The target was a short-chain dehydrogenase from Pseudomonadota: MPDLSGKAALVTGCASGIGAATVRRLAADGARVFGTDLYEARGKALCEEVGARFAVQDVSDRALWPEIVAQAVEAFGRLDILVNNAGMVTGKSIGEVDDGTWDRVLAVNLTGTMAGCRAAIAAMVDNPGGAKGSIINIASTTAMAPLPTDVGYSASKGAVRVLSKSVATWCAKAGYAIRCNTVIPGATETGILDAAEADMPGLKAAVAATSPMNRLADPAETAAAISFLASDECPFMTGAEMLVDGGALSIHPGF

The starting binder was a 118-residue nanobody: QVQLQESGGGLVQAGGSLRLSCAASGYTSGVIGYGWYRQAPGKEREFVAAIFSGGSTKYADSVKGRFTISRDNAKNTVYLQMNSLKPEDTAVYYCAAVEVLGYVRFYWGQGTQVTVSS

Predicted starting complex, target first:
Amino acid sequence: MPDLSGKAALVTGCASGIGAATVRRLAADGARVFGTDLYEARGKALCEEVGARFAVQDVSDRALWPEIVAQAVEAFGRLDILVNNAGMVTGKSIGEVDDGTWDRVLAVNLTGTMAGCRAAIAAMVDNPGGAKGSIINIASTTAMAPLPTDVGYSASKGAVRVLSKSVATWCAKAGYAIRCNTVIPGATETGILDAAEADMPGLKAAVAATSPMNRLADPAETAAAISFLASDECPFMTGAEMLVDGGALSIHPGF
Amino acid sequence: QVQLQESGGGLVQAGGSLRLSCAASGYTSGVIGYGWYRQAPGKEREFVAAIFSGGSTKYADSVKGRFTISRDNAKNTVYLQMNSLKPEDTAVYYCAAVEVLGYVRFYWGQGTQVTVSS
């Protein structure tokens, strides 16, 4: 288990799924955690469960980012970990997408990730003891194998991969001990999918079959990878991409 | 943007057979499953059968062994073959499609009436 004692973390999209599992895991590993989400009731309840702080945040609001980071630094005296997990899907193909939908998904998934990286780095450079940090950006298998059914989501997650490498290498060349890596999750258990299974029996098994391991990931499995990347156990890992996809991207199409 | 149109409903005597069709149109490549549901007057809509992209099927206990769901990918059409029909099968039958793409979205047809007379 990574030891995150003494580290301060900011996790976006904390109210559900991978974000909620990440808040729980980082706190269990000893980090002081600040979670954010659009959905106050769920996000606040989750954070209170583990003694984490919470604030409402729309990650696409660039002006809010310095304020959120300042709150985390005021609470903890430093910022060591940023997890850019907040994101949205559209369900719109190139034949369906309108300009507003396109702009919104880029604002949340891409601009929000960039603004978070920028704000976190400004704080991490000023950490007591010198520039240090770890940024983990959550992409998707669709960043590498796009969805014809969601052009904006696919484009935005693809761009997050390249953005992460640019951030990582800039920090390294600047002489900062700040790493930036991407986690690429596959099909993962969600409460939404559980509810849908009740309406259409067999649905979860059908989704699980899209992975060679023939199951959905537990969000805690992705959170374990995030905790490792957040820790001091991987100081030579930056600009890397970590697949947590049950082999979905490693198999020849059609098998 | 999935559109579903049911057909094949009608009046049939108990013990008879009927085949429902559900023509899917629009952008269906993200659909992982299709289902049939039914709603009798004064009752909640209930699950009847489902077929998934990998070929697996599921049936409600009340129709198992009598109804068969199938799919013709070339025609983009889902079928419900209903055999040994009973008066309690009388309902409006709805076709549904489900997408799972980081969200879950159901699409519904308008429904087709099936009436089974004794």

The site comprised helical and loop residues between target I192 and T210, together with loops around target V89–E96 and L147–D150. The nanobody met this largely nonpolar surface with all three complementarity-determining regions (CDRs) and a few framework residues. Numbering is sequential along each chain and follows no antibody scheme. All structures and outcomes were computed, not measured. Each trial was compared with the baseline, the best design up to that point.

Trial 1 combined S29H in CDR1 with F52T in CDR2. Binder S29 had only grazed target P148, whereas F52 lay against target M200, P201, G202, L203 and A206. The variant was a much poorer predicted binder. It could not be placed reliably on the target. A small, polar threonine probably could not cover the surface spanned by the phenyl ring, although S29H may also have contributed.

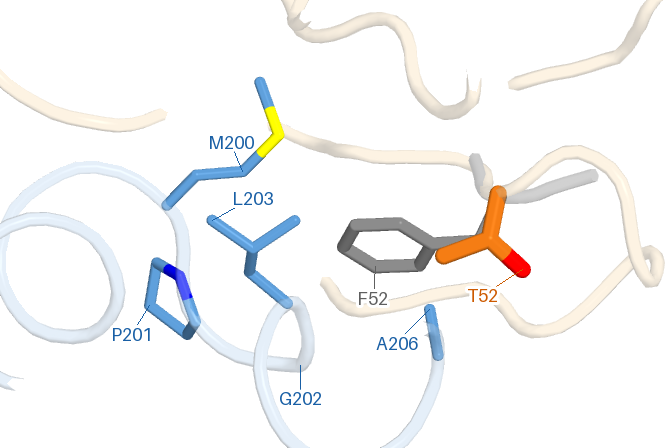
F52T, with the variant overlaid on the baseline pose, beside target M200–L203 and A206; in the close-ups, old side chains are gray, new ones orange and target residues blue. Only one of the repeated predictions is pictured each time, with dashes for its possible hydrogen bonds; the text follows the consensus of the predictions, so the two can differ.

Trial 2 introduced G35S in CDR1 and Y103D in CDR3. G35 had marginal contact with target M200, and Y103 rested on target V89 and G91. The modelled interaction became much weaker. S35 remained marginal, D103 only brushed target V89 and I192, and binder Y37 and V100 lost their contacts with target M200 and L203, respectively. Exchanging a broad ring for a short, charged side chain beside nonpolar residues was the likelier cause.

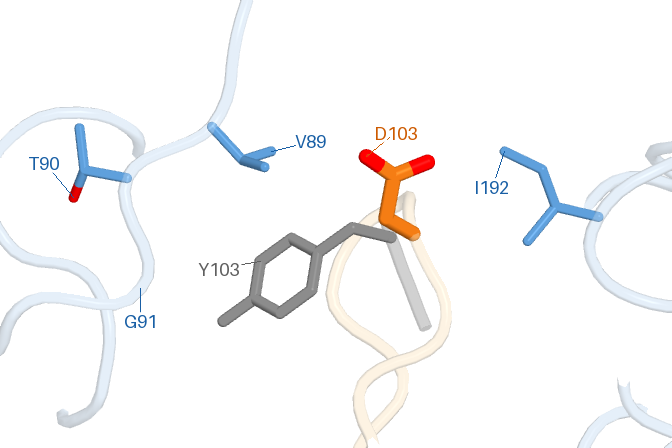
Y103D beside target V89, T90, G91 and I192.

Trial 3 paired F52Q with V100I in CDR3. F52 covered target M200–L203 and A206, while V100 touched target L193, L203 and V207. The predicted loss was large, and no dependable binding geometry emerged. This second polar replacement of F52 again suggested a need for a nonpolar ring there, though crowding by the larger I100 could not be excluded.

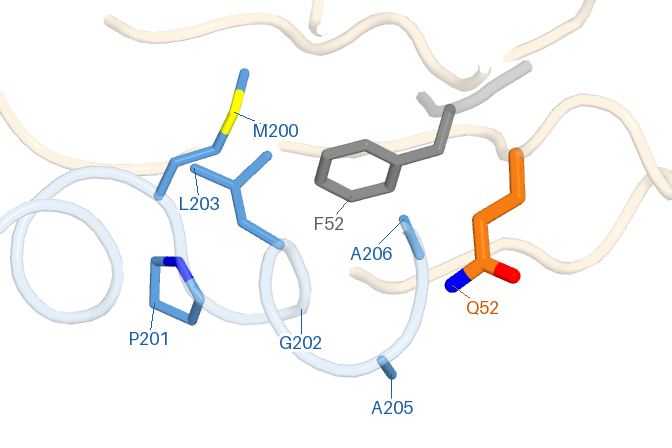
F52Q beside target M200–L203, A205 and A206.

Trial 4 made two CDR1 mutations, I32V and Y34M. I32 sat against target A206 and V207, and Y34 was at the fringe of target M200. The modelled interface deteriorated. V32 gave up both helix contacts and only skimmed target L203, while M34 stayed peripheral. Valine, one carbon shorter than isoleucine, appeared to lack the necessary reach.

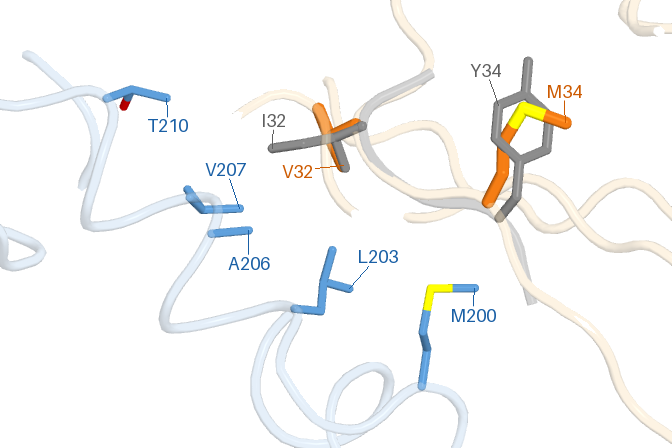
I32V and Y34M beside target M200, L203, A206, V207 and T210.

Trial 5 tested I32L, at the contact with target A206 and V207, and A50Y in CDR2, where alanine touched target M200. By the model, this variant was far less likely to bind. Its position on the target was uncertain. Tyrosine may have been too bulky for the space next to target M200, but the different branching of L32 could also have mattered.

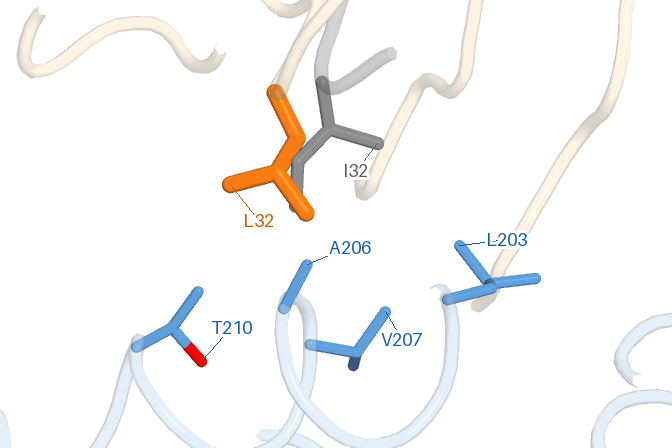
I32L beside target L203, A206, V207 and T210.

Trial 6 combined K58I in CDR2 with F106L in CDR3. K58 lay along target P201 and G202, and F106 covered target A196 and M200. The modelled interaction weakened sharply, leaving no trustworthy complex to inspect. Leucine is hydrophobic but lacks the flat face of phenylalanine, which may have been needed here. The effect of K58I could not be separated.

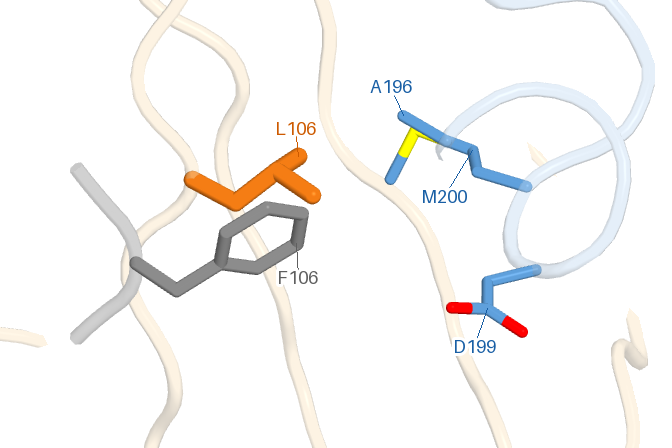
F106L beside target A196, D199 and M200.

In trial 7, G35T was accompanied by F106I. The glycine had scarcely reached target M200, and the phenylalanine contacted both that residue and target A196. The result was a large predicted loss, again without a well-defined placement. Both aliphatic replacements of F106 had thus fared badly, consistent with a preference for an aromatic ring. Threonine might also have crowded a position that previously had no side chain.

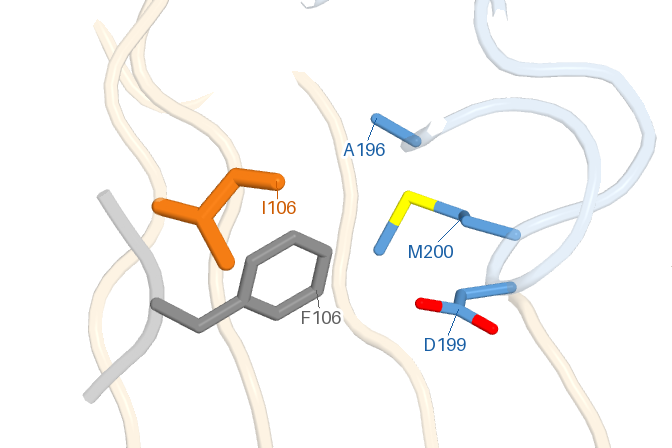
F106I beside target A196, D199 and M200.

Trial 8 joined I32M to F106W, altering the residues that touched target A206 and V207 and target A196 and M200, respectively. The modelled interface improved, and both mutations entered the baseline. M32 kept the isoleucine's contacts and added target L203 and T210, while W106 kept the phenylalanine's and added target D199. Binder Y37 lost contact with target M200, and binder R105 no longer lay near the like-charged target K92. A longer, flexible chain and a wider ring plausibly covered the helical surface more fully, but their individual shares were unknown.

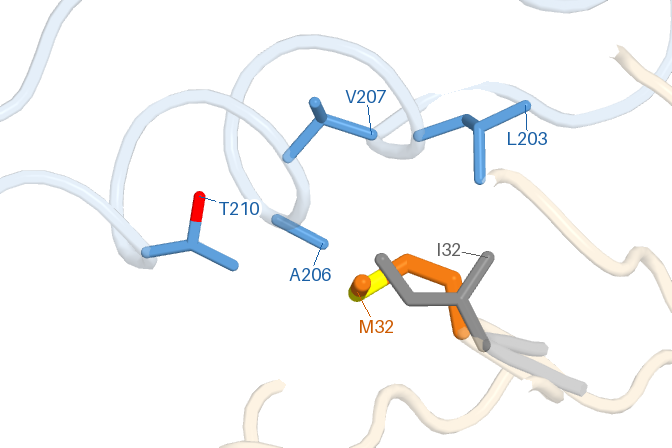
I32M beside target L203, A206, V207 and T210.

Trial 9 introduced V31I in CDR1 and K58H. V31 had no persistent target contact, and K58 now touched only target G202. Predicted binding was essentially unchanged, so the baseline was retained. I31 likewise made no lasting contact, and H58 touched target P201 instead of G202. One small loop contact seemed to have been traded for another, suggesting that the lysine's charge was not essential.

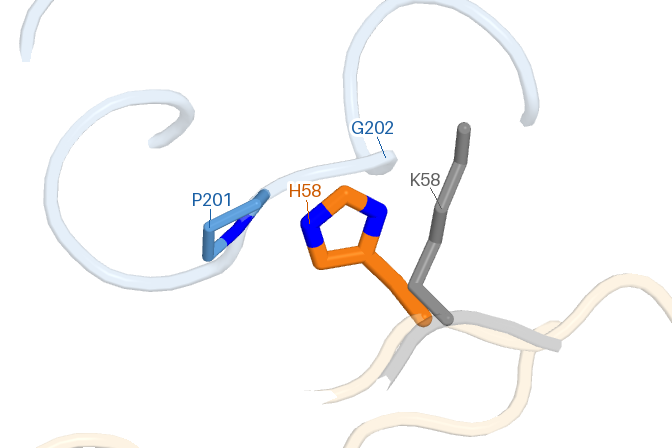
K58H beside target P201 and G202.

Trial 10 combined V31I, at the same noncontacting position, with L101G in CDR3, where leucine lay against target L147 and T149. The variant was a much better predicted binder and became the baseline, with both mutations carried forward. I31 still had no stable contact, and G101 only grazed target L147, so these contacts did not explain the gain. Because V31I had also appeared in the neutral trial 9, L101G was the likelier contributor, although it was never tested alone. Glycine may have relieved crowding or allowed a more suitable CDR3 backbone conformation.

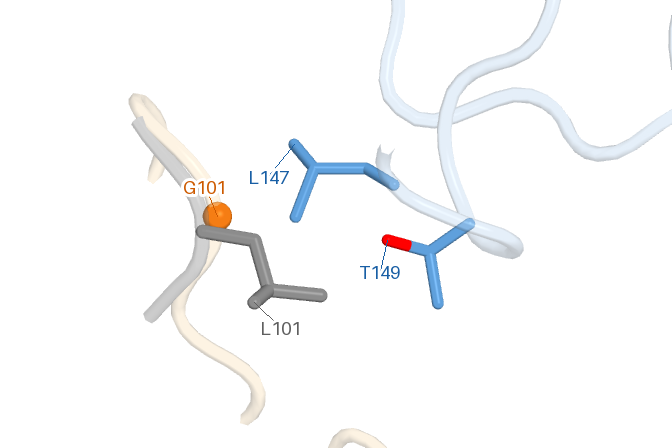
L101G beside target L147 and T149.

Trial 11 made the adjacent mutations V100G and G101Y. In the new baseline, V100 touched target V207, and G101 was just within reach of target L147. The modelled interaction became weaker. G100 had no consistent contact, whereas Y101 met target L147 and T210. Binder R105 gained a salt bridge to target E96 but left target G91, and binder M32 lost target L203. Removal of the valine, renewed bulk at position 101, or both apparently outweighed the new contacts.

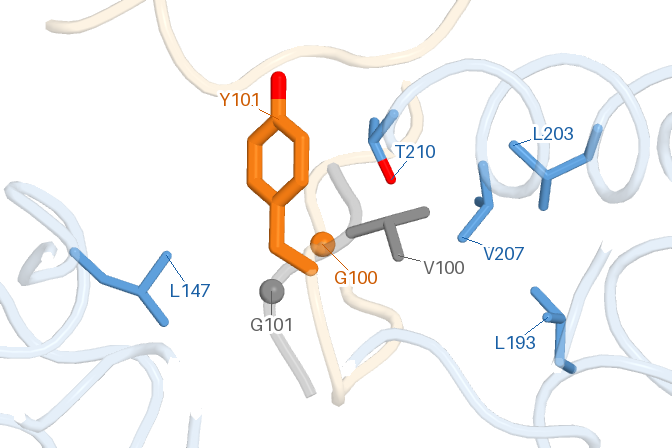
G101Y and V100G beside target L147, L193, L203, V207 and T210.

Trial 12 tested E99Y and W106R in CDR3. E99 touched target T149, and W106 covered target A196, D199 and M200. The variant was less likely to bind, according to the model. Y99 retained the T149 contact, while R106 formed a salt bridge with target D199 but relinquished A196 and M200. Binder Y37 exchanged packing against target D199 for a hydrogen bond to it and regained target M200, and binder K58 regained target P201. The charge pair probably did not compensate for the lost nonpolar coverage, as exposed salt bridges must compete with water.

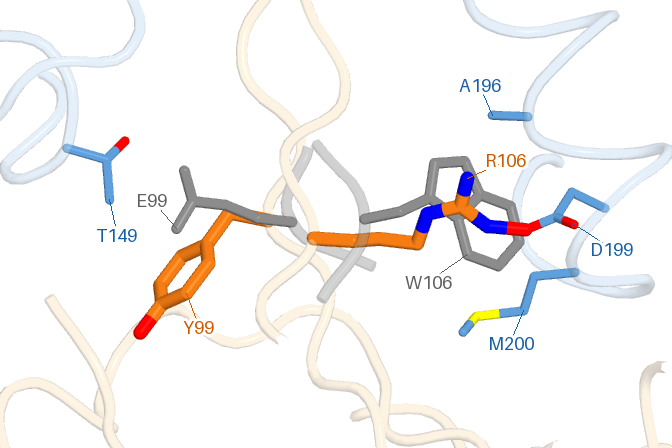
W106R and E99Y beside target T149, A196, D199 and M200.

Trial 13 paired M32W with A50V. M32 lay against target L203, A206 and V207, and A50 against target M200. The modelled interface deteriorated greatly. W32 touched target A206, V207 and T210 but not L203, V50 stayed on target M200, and binder K58 picked up target P201. These modest shifts did not account for so large a loss. The rigid indole or the branched valine may have been too bulky to seat well.

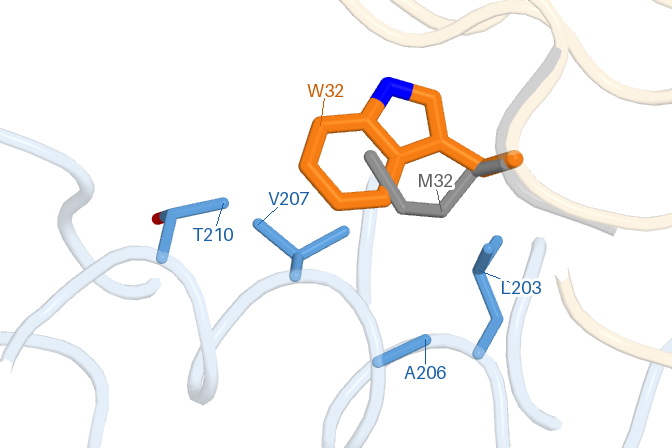
M32W beside target L203, A206, V207 and T210.

Trial 14 introduced G102P and V104A in CDR3. G102 had slight contact with target V89, while V104 rested on target I192 and A196. A large predicted loss followed. P102 reached target V89, L147 and Y153, but A104 made only glancing contact with the valine's former partners. Binder R105 exchanged its packing on target G91 for a salt bridge with target E96, and binder K58 gained target P201. Alanine probably left a hydrophobic patch underfilled, and proline may have constrained the loop unfavorably.

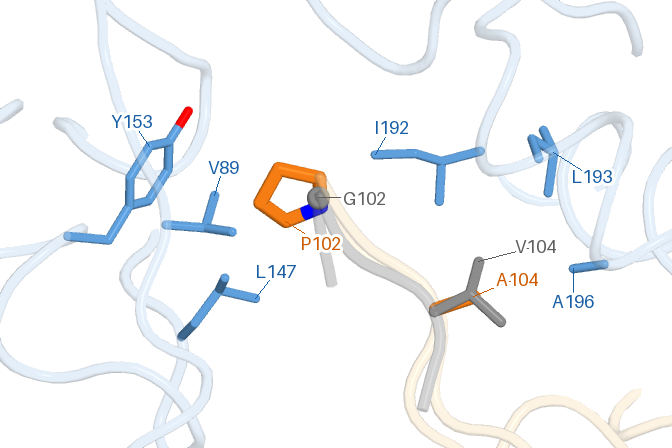
G102P and V104A beside target V89, L147, Y153, I192, L193 and A196.

Trial 15 combined Y27V in CDR1 with R105Y in CDR3. Y27 lay against target P148 and T149. R105 touched target G91 and hydrogen-bonded to its backbone, close to the positively charged target K92. The variant was a far poorer predicted binder. Y105 preserved both G91 interactions without the like-charge pairing, whereas V27 had no sustained contact. Binder T28 moved onto target T149, but binder M32 and Y103 lost target L203 and G91, respectively. Loss of the Y27 ring was the more plausible cause, though it was not isolated.

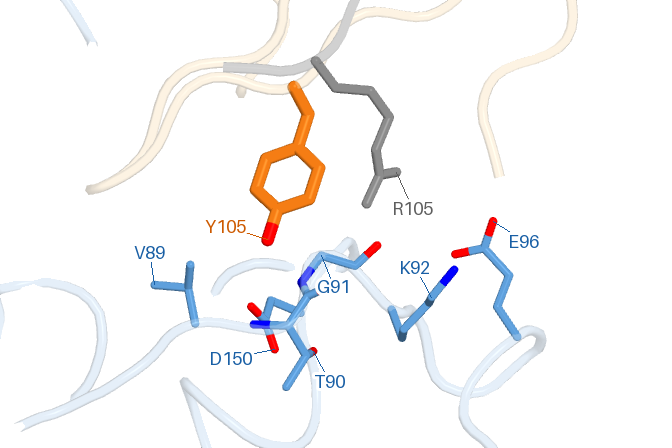
R105Y beside target V89–K92, E96 and D150.

Trial 16 made A50H and, in CDR3, V98L. Both original residues touched target M200, and V98 also touched target L203. The modelled interaction became far weaker, and the binder's orientation could not be established. Every enlargement of A50 had now coincided with a large predicted loss, suggesting little spare room beside target M200, although each came with a second mutation.

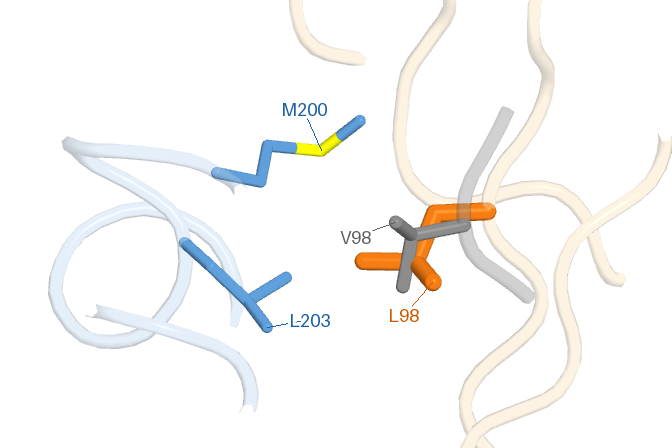
V98L beside target M200 and L203.

The best design overall came from trial 10 and carried V31I, I32M, L101G and F106W. It was a much better predicted binder than the starting nanobody, and its interface was modelled with confidence.

The final sequence was: QVQLQESGGGLVQAGGSLRLSCAASGYTSGIMGYGWYRQAPGKEREFVAAIFSGGSTKYADSVKGRFTISRDNAKNTVYLQMNSLKPEDTAVYYCAAVEVGGYVRWYWGQGTQVTVSS

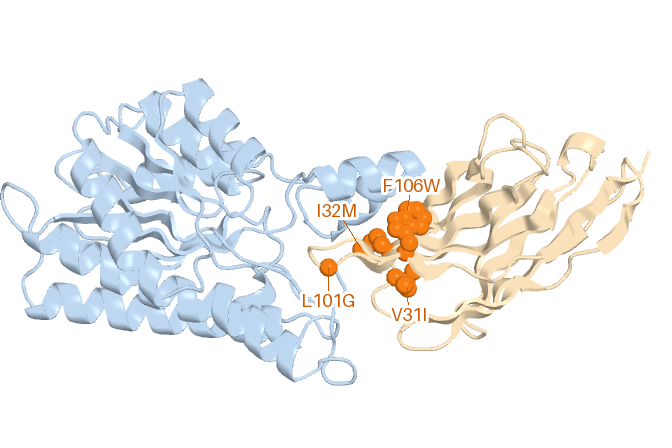
The final complex, with the target pale blue, the binder pale orange and side chains that differ from the start shown as orange spheres.

Overall, the predictions favored close nonpolar coverage of target I192–V207, with the caveat that all mutations were tested in pairs. Aromatic binder residues appeared to carry much of the interface: F52 over target M200–L203 and A206, W106 over target A196, D199 and M200, Y103 against target V89 and G91, and Y27 against target P148 and T149. Binder position 32 seemed best served by a long, flexible methionine reaching target L203, A206 and V207, with compact valines at binder positions 98, 100 and 104 filling the neighboring surface. Backbone hydrogen bonds to target G91, E96 and D199 supplemented this packing.

The favored design kept small residues at binder positions 50, 101 and 102. The predictions argued against replacing the contacting rings with polar or aliphatic side chains, shortening residues 32, 100 or 104, adding bulk around target M200 at binder position 50, and trading nonpolar coverage for a salt bridge.